The target is an HTH araC/xylS-type domain-containing protein from an unclassified Bosea.

Target sequence: MPKPQKRDNTYYLDRLKRDHPKIHADYLAGKFLSALQAFEAAGLKKRRSRLQELKSAWQAASSAEKVEFLRWLKIAAGTPTVATSSPPIAIDGLLQPWAKARIREIVKAKCLTSADLMQELGFERHDTSLFRALARENRITPDLVIALDKWLVVHAGL

Starting minibinder: SSKFSIMSEKQRKEMEEFVRLEIKYLREKGLLKTEEDKIQLINDLAIFFPAEDVKKVVEKYLNQ

Here is the predicted structure of the unmutated complex.
């Protein structure tokens, strides 16, 4: 029949003294920057990442709050290159069928060879990784995905 | 009829090397066994090269 307990520094210090006496002695000797650091070393408290806090707040936010946050993020990030409303062009390095089709359309319209396309993307002309990804289920690097995403935005009007 | 420039000798050599290397790669992987595989290869290469030129080059290297 467990009950919730108030858990303040006194509670954790008592637990530290009882269950982890060496770490408690180190804390008293000033070997930690804070009591929290000693608790983390003993495994009594988990370190919460700022990313986890952001994800939790986002999940809890209303639709209106989410819209306002995205508007604020666009301003705070300056002039970001953000693909927020489009589906990703690749999943686990595999180009999606719609992205492949779009790349083929642009390549045909511009009469690009594989080497020409790779050079436009900032990659070596002899690199075959994109050709193989267009032809088959080959994975491409995250850097190539990023370059393709920007390239597709630049060519959206074609 | 085509208004495009005739492929330069450098461009043609680059295409031929690309096709040769891709055929070698596919044979090593066991991915070039059937007529359907040959047709698919030609169609894939036609993304980047004129289809008639690709077909001739592929047929050249497959007959070697």
């Amino acid at each position: 029949m467990p009950k919730p307990q108030k858990r303040d520094n006194t509670y954790y210090l008592d637990r530290l003294k009882r269950d982890h006496p060496k770490i408690h002695a180190d804390y008293l000797a000033g070997k930690f920057l804070s009591a929290l650091q000693a608790f983390e070393a003993a495994g009594l408290k988990k370190r919460r990442s700022r990313l986890q806090e952001l994800k939790s707040a986002w999940q809890a936010a209303s639709s209106a709050e989410k819209v306002e946050f995205l508007r604020w993020l666009k301003i705070a990030a300056g002039t970001p290159t953000v693909a927020t409303s489009s589906p990703p062009i690749a999943i686990d390095g595999l180009l999606q069928p719609w992205a492949k089709a779009r790349i083929r359309e642009i390549v045909k319209a511009k009469c690009l060879t594989s080497a020409d396309l790779m050079q436009e993307l900032g990659f070596e002309r002899h690199d075959t990784s994109l050709f193989r990804a267009l032809a088959r289920e080959n994975r491409i690097t995250p850097d190539l995905v990023i370059a393709l995403d920007k390239w597709l935005v630049v060519h959206a009007g074609l | 009829s085509s208004k495009f420039s005739i492929m330069s000798e450098k461009q043609r050599k680059e295409m031929e090397e690309f096709v040769r290397l891709e055929i070698k790669y596919l044979r090593e992987k066991g991915l070039l066994k059937t007529e359907e595989d040959k047709i698919q290869l030609i169609n894939d290469l036609a993304i980047f090269f004129p289809a008639e030129d690709v077909k001739k080059v592929v047929e050249k290297y497959l007959n070697q």

The site is largely helical, with a hydrophobic patch (V107, L117, F131, L134) and several arginines. The binder lays F18, L45 and F48 against target F131, while its E14 pairs with R125 and its E22 with R132 and R136. All structures and outcomes here are computed, not measured.

## Variant 1

Carrying E22Q, I47F and F49M, the binder is predicted to bind far less readily. It has no reliable pose, so its new contacts are unknown. Glutamine gives up E22's salt bridges, while the other substitutions alter side chains touching target R104 and T113. The start remains the working design.

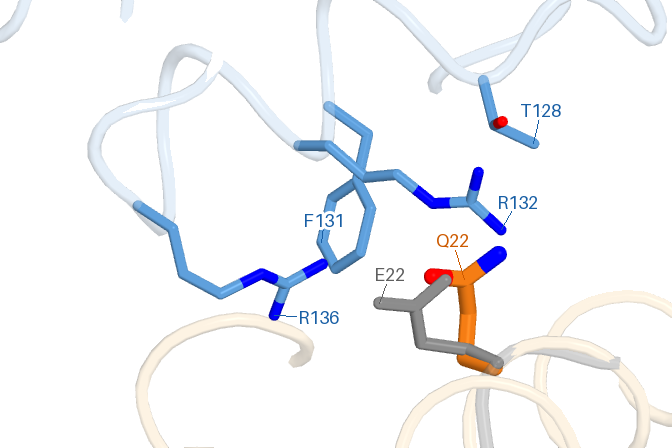
E22Q on the earlier pose near F131, R132 and R136, with the old side chain gray, the new orange and target residues blue. In every panel, a dashed line is a polar contact in that particular model; a bond that most other predictions lack is treated as absent in the text.

## Variant 2

The E14D, R20K, Y25E variant should bind less tightly than the working design. Its placement is uncertain. Aspartate shortens the acid paired with target R125, and glutamate removes the ring lying against R132; binder R20 had no stable contact to lose.

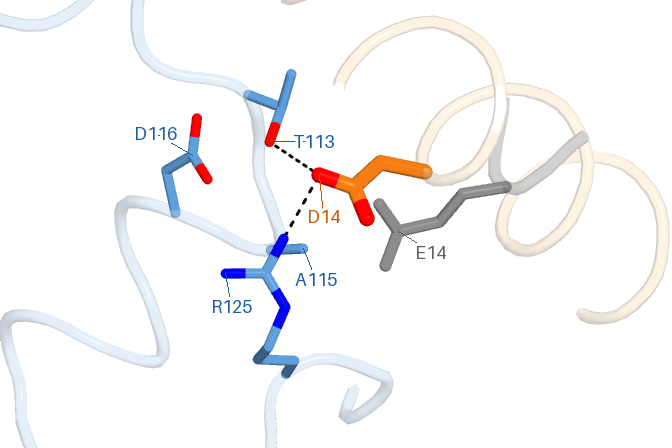
E14D near target D116 and R125.

## Variant 3

With F4M, Y25E and F48M, the binder is expected to badly underperform the working design. No dependable pose emerges. F4 touched target C111, but F48 is the likelier loss: its ring sits among V107, T113, S114, L117, F131 and L134, which a flexible methionine may fill poorly.

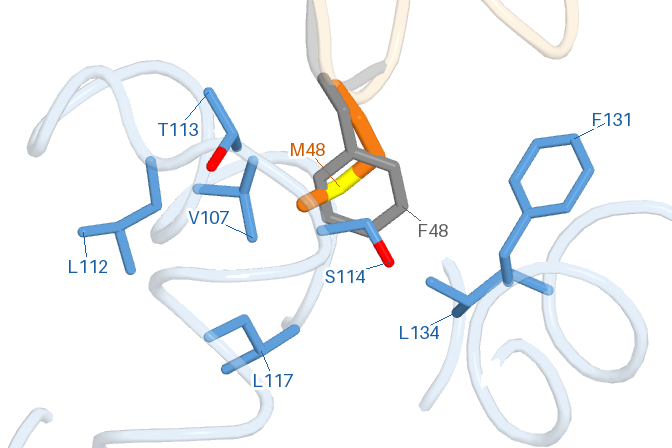
F48M on the earlier pose, among V107, L117, F131 and L134.

## Variant 4

Next to the working design, the F18M, E22L, Y25R variant is predicted to bind much worse. The model cannot place it securely. It loses F18's ring against target S114, T128 and F131, and brings a positive charge toward R132 while removing that arginine's acidic partner.

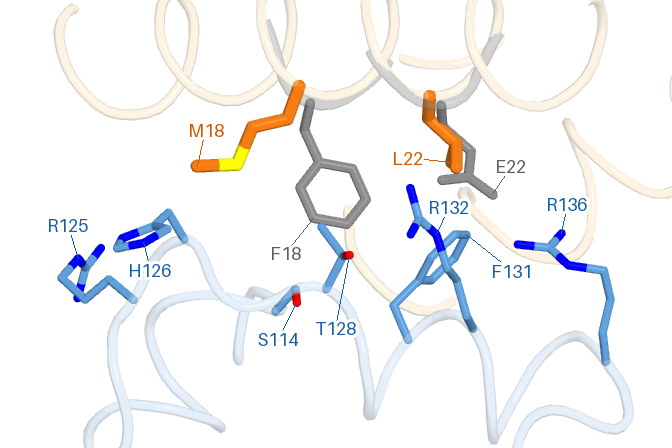
F18M and E22L on the earlier pose, near T128, F131, R132 and R136.

## Variant 5

Prediction places F18T, Y25N and L45V below the working design. All three side chains shrink, plausibly uncovering target F131 and R132, though the pose is too doubtful to confirm it.

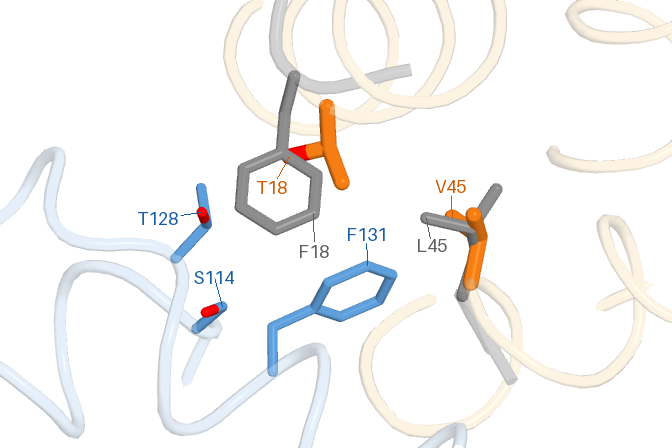
F18T and L45V near target S114, T128 and F131.

## Variant 6

Given E14L, D44Y and F48A, the binder should engage the target far less readily. Leucine cannot pair with target R125, tyrosine adds bulk beside F131 and A135, and alanine would leave the hydrophobic patch largely bare. No convincing complex results.

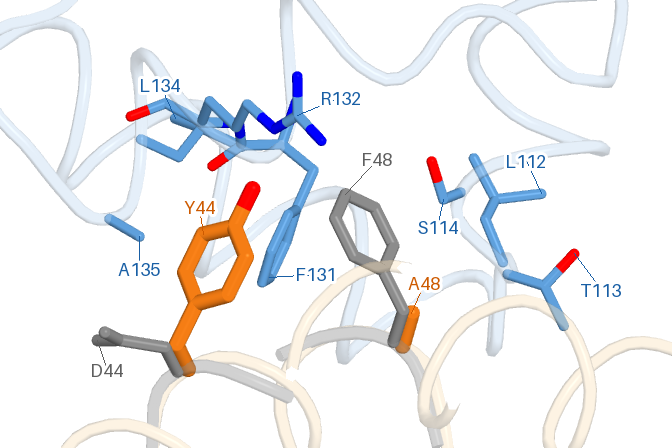
F48A and D44Y on the earlier pose, near F131, L134 and A135.

## Variant 7

The F4I, Y25Q, F48N variant should bind much less tightly than the working design. Three aromatic rings go, and the pose is unresolved. Asparagine at 48 seems especially costly, since a buried amide needs hydrogen-bond partners that hydrocarbon side chains cannot supply.

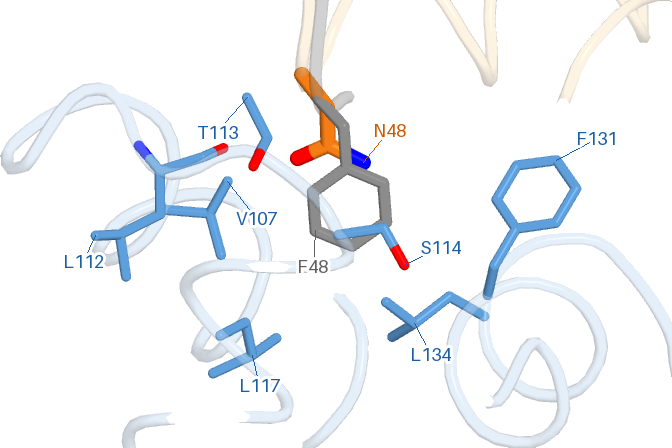
F48N on the earlier pose, among V107, L117, F131 and L134.

## Variant 8

With F4Y, F18D and E22D included, the binder is predicted to trail the working design by far. Its docking is unreliable. Aspartate at 18 would put a charge where a ring covered target F131, probably paying heavily to shed its water.

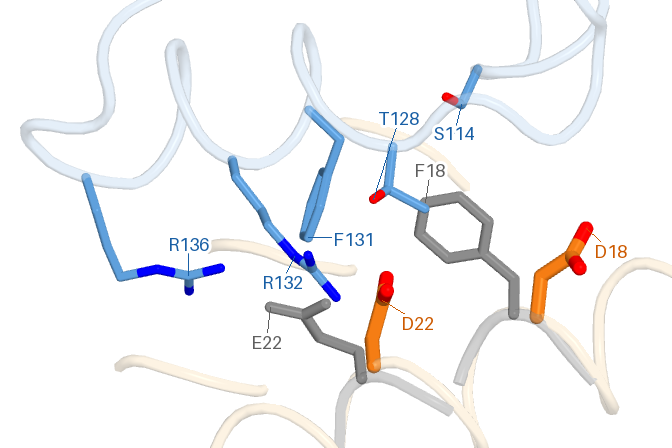
E22D and F18D on the earlier pose, near F131, R132 and R136.

## Variant 9

Against the working design, F18W, D44E and L45I give much worse predicted binding. Each keeps its chemical class but changes size or branching, and all three positions touch target F131. Shape may therefore matter here, although there is no trustworthy pose to inspect.

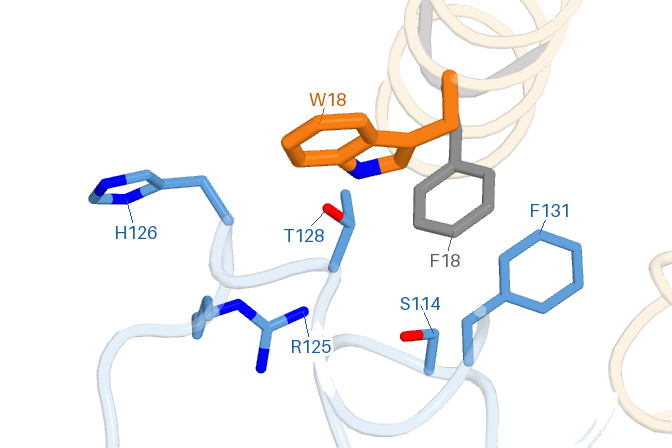
F18W on the earlier pose, near S114, T128 and F131.

## Variant 10

The calculation puts E14D, Y25D and F48H far below the working design, with no settled binding mode. Y25's ring leaves target R132, and histidine, though aromatic, is probably too small and polar to stand in for F48.

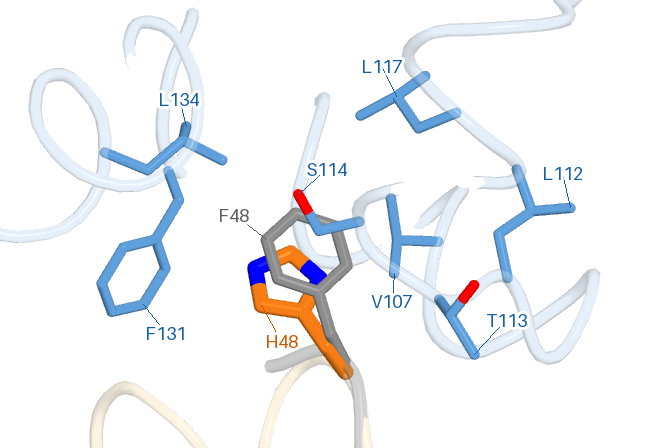
F48H on the earlier pose, among V107, L117, F131 and L134.

## Variant 11

Bearing S5K, K10R and R12I, the binder is predicted to bind more readily. Positions 5 and 12 make no lasting target contact before or after, and the new R10 comes near target R125, a like charge. These contacts do not explain the gain. All three substitutions enter the working design.

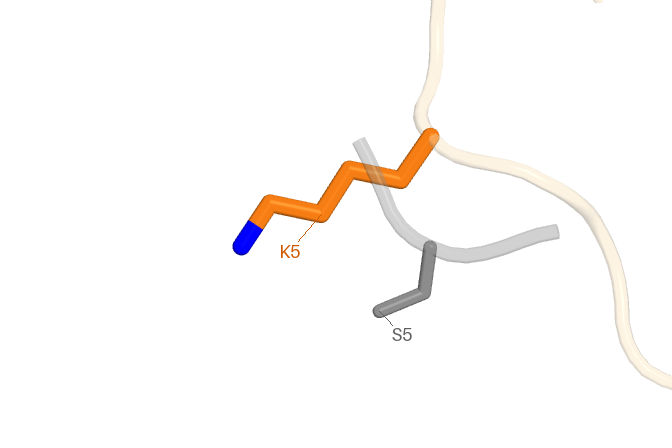
S5K, with the old binder laid onto the new pose and no target residue close enough to draw.

## Variant 12

The S2A, R10D, F48W variant should bind far less tightly than the new working design. Aspartate removes the like-charge pairing with target R125, yet the pose becomes uncertain. S2 had no regular contact, so suspicion falls on tryptophan, which may overfill F48's space.

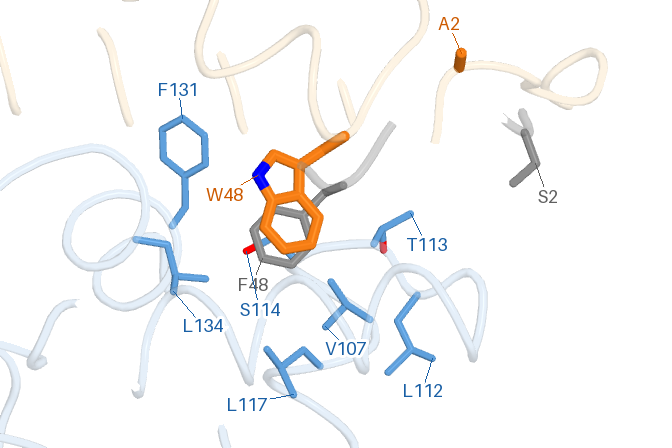
F48W and S2A, with target V107, L117, F131 and L134.

## Variant 13

With F4I, F18L and F48W, the binder is expected to fall well short of the working design. F4 no longer held a steady contact, so the changes to the two rings on target F131 are the likelier cause. Keeping them hydrophobic is not enough for a credible pose.

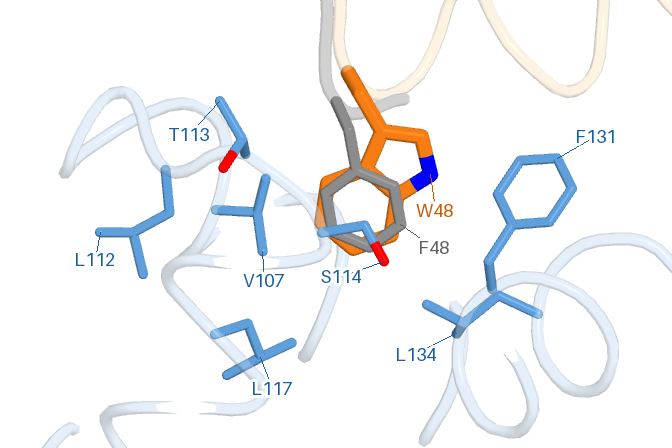
F48W among target V107, L117, F131 and L134.

## Variant 14

Beside the working design, the Y25F, D44F, F48K variant is modelled as binding much worse. Its position is ill defined. Y25 loses its hydroxyl, a ring replaces the small acid by target A135, and lysine would bury a charge in the hydrophobic patch.

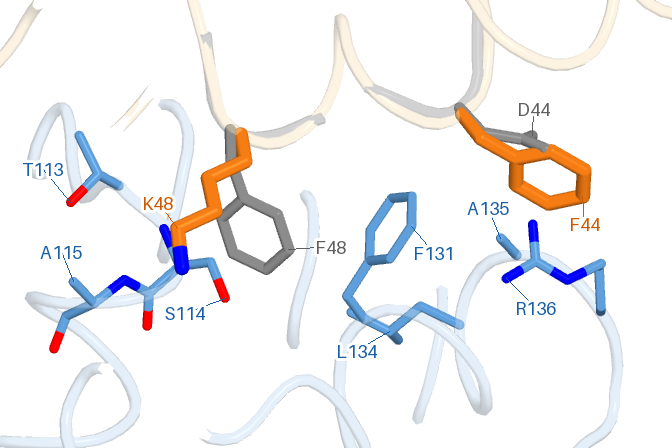
F48K and D44F on the earlier pose, near F131, L134, A135 and R136.

## Variant 15

F18Y, E22Q and L26I are computed to land far below the working design. The added hydroxyl may not fit where F18 meets target S114, T128 and F131, while E22 and L26 both touched R136. Without a firm pose, the cause stays open.

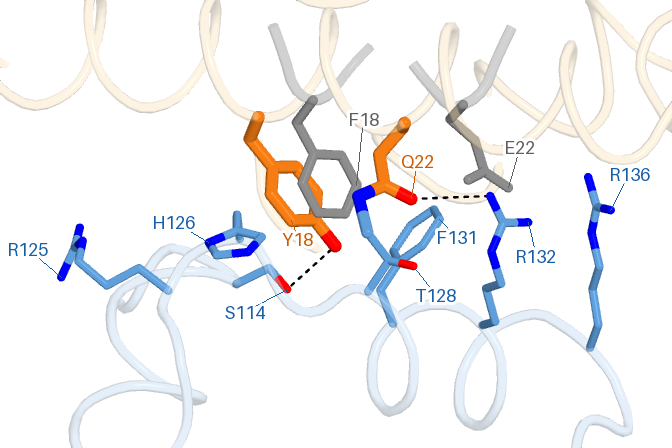
F18Y and E22Q near target T128, F131, R132 and R136.

## Variant 16

Carrying S2N, E22Y and F49Y, the binder should bind more readily. Y22 keeps the contact with target F131 and hydrogen-bonds to R136, so E22's salt bridges appear dispensable. Binder D44 now forms a salt bridge with R136, perhaps compensating, and I47 gains contact with A135. Y49 still rests on T113, and N2 has no stable contact. The credit cannot be divided, and all three join the working design.

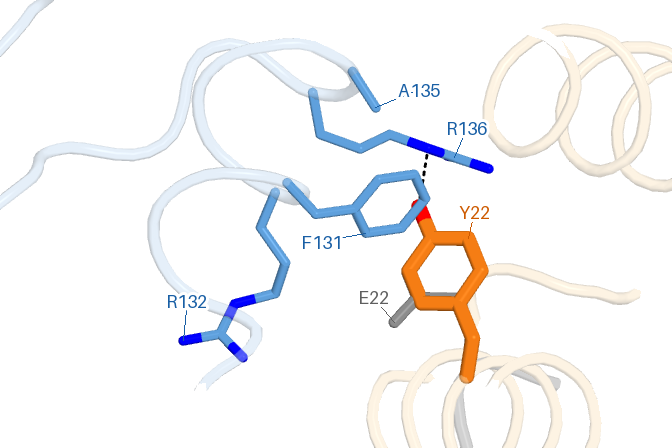
E22Y near target F131, R132, A135 and R136.

## Variant 17

The E14D, L21I, I39E variant should bind more tightly than the working design. D14 retains the R125 salt bridge, remains near the like-charged D116, and adds contact with T113. I21 newly touches target H126, while E39 makes no persistent contact.

Elsewhere, binder R10 pairs with D116, and Q11 touches T113 and hydrogen-bonds to the C111 backbone, though Y25 loses a hydrogen bond to N138. The wider footprint of the first helix plausibly explains the gain. E14D also appeared in two losing variants, so its own effect is unclear. All three are carried forward.

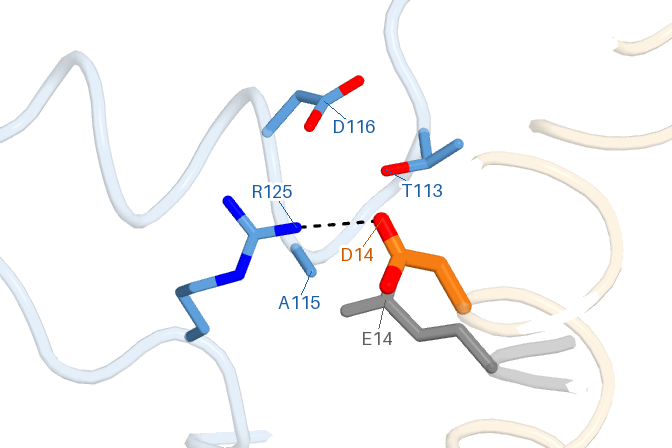
E14D near target T113, D116 and R125.

## Variant 18

With L45M, I47V and F48Q, the binder is predicted to lag far behind the working design. M45 still meets target F131, but V47 keeps only R104, losing L134 and A135. Q48 hydrogen-bonds to S114 and the L112 backbone and still touches V107, yet no longer reaches T113, L117, F131 or L134. The new hydrogen bonds apparently cannot repay the lost hydrophobic burial.

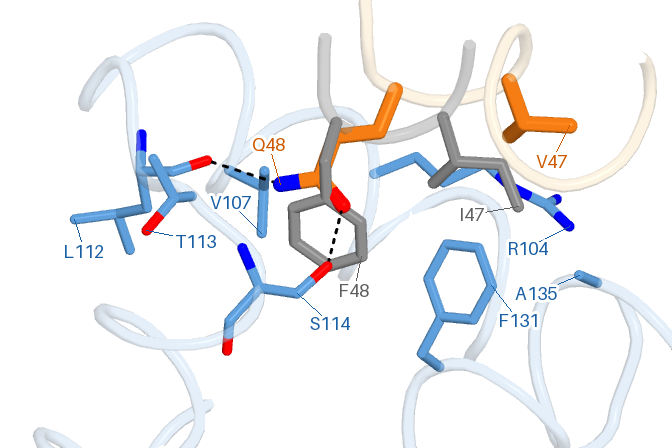
F48Q and I47V near target R104, V107, L112, S114 and F131.

## Variant 19

Relative to the working design, the D14E, Y25F, D44P variant is expected to bind much worse. The model finds no dependable arrangement. Position 14 reverts and Y25 loses its hydroxyl, but proline is the chief suspect: it removes D44's salt bridge with target R136 and probably disrupts the second helix.

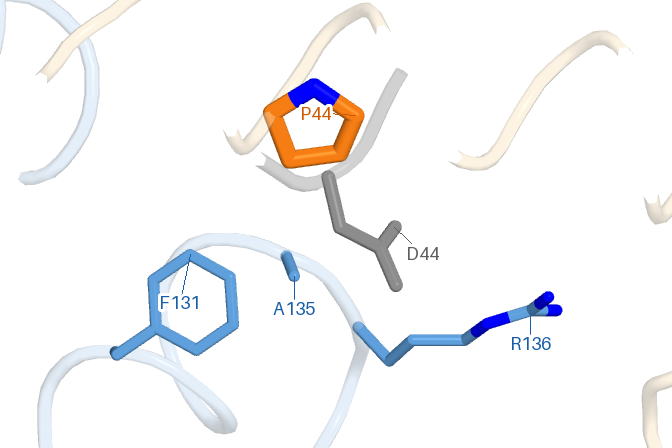
D44P near target F131, A135 and R136.

## What this target favors

The best design is variant 17, with a confidently modelled interface and predicted binding far better than the start. It carries S2N, S5K, K10R, R12I, E14D, L21I, E22Y, I39E and F49Y.

Final sequence: SNKFKIMSERQIKDMEEFVRIYIKYLREKGLLKTEEDKEQLINDLAIFYPAEDVKKVVEKYLNQ

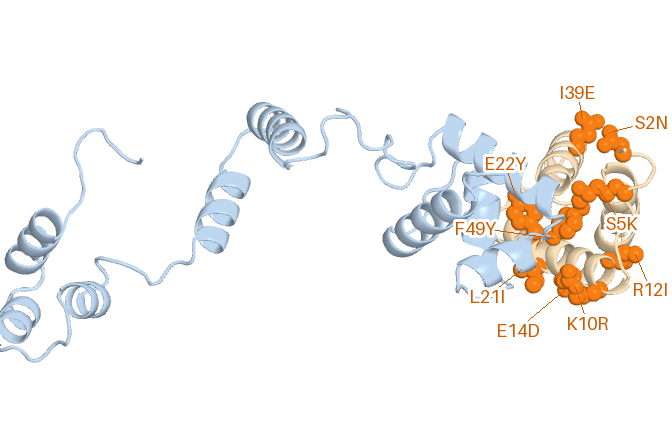
The final complex, with the target pale blue, the binder pale orange and side chains that differ from the start as orange spheres.

The predictions favor phenylalanine at binder positions 18 and 48, supported by L45 and I47, covering the surface around target F131. Every variant replacing either ring fared worse, as did those changing Y25, against R132, or D44, which pairs with R136. Substitutions always came in threes, so no single preference is isolated.

Around that core, the favored design has tyrosine at 22 to touch F131 and hydrogen-bond to R136, and at 49 to touch T113 and hydrogen-bond to the S114 backbone. Its first helix offers R10 to target D116, Q11 to the C111 backbone, an acid at 14 to R125, and E17 and I21 to H126.

The predictions argue against charged, polar, smaller or bulkier replacements for the two core rings, against proline at 44, and against trading hydrophobic burial for hydrogen bonds.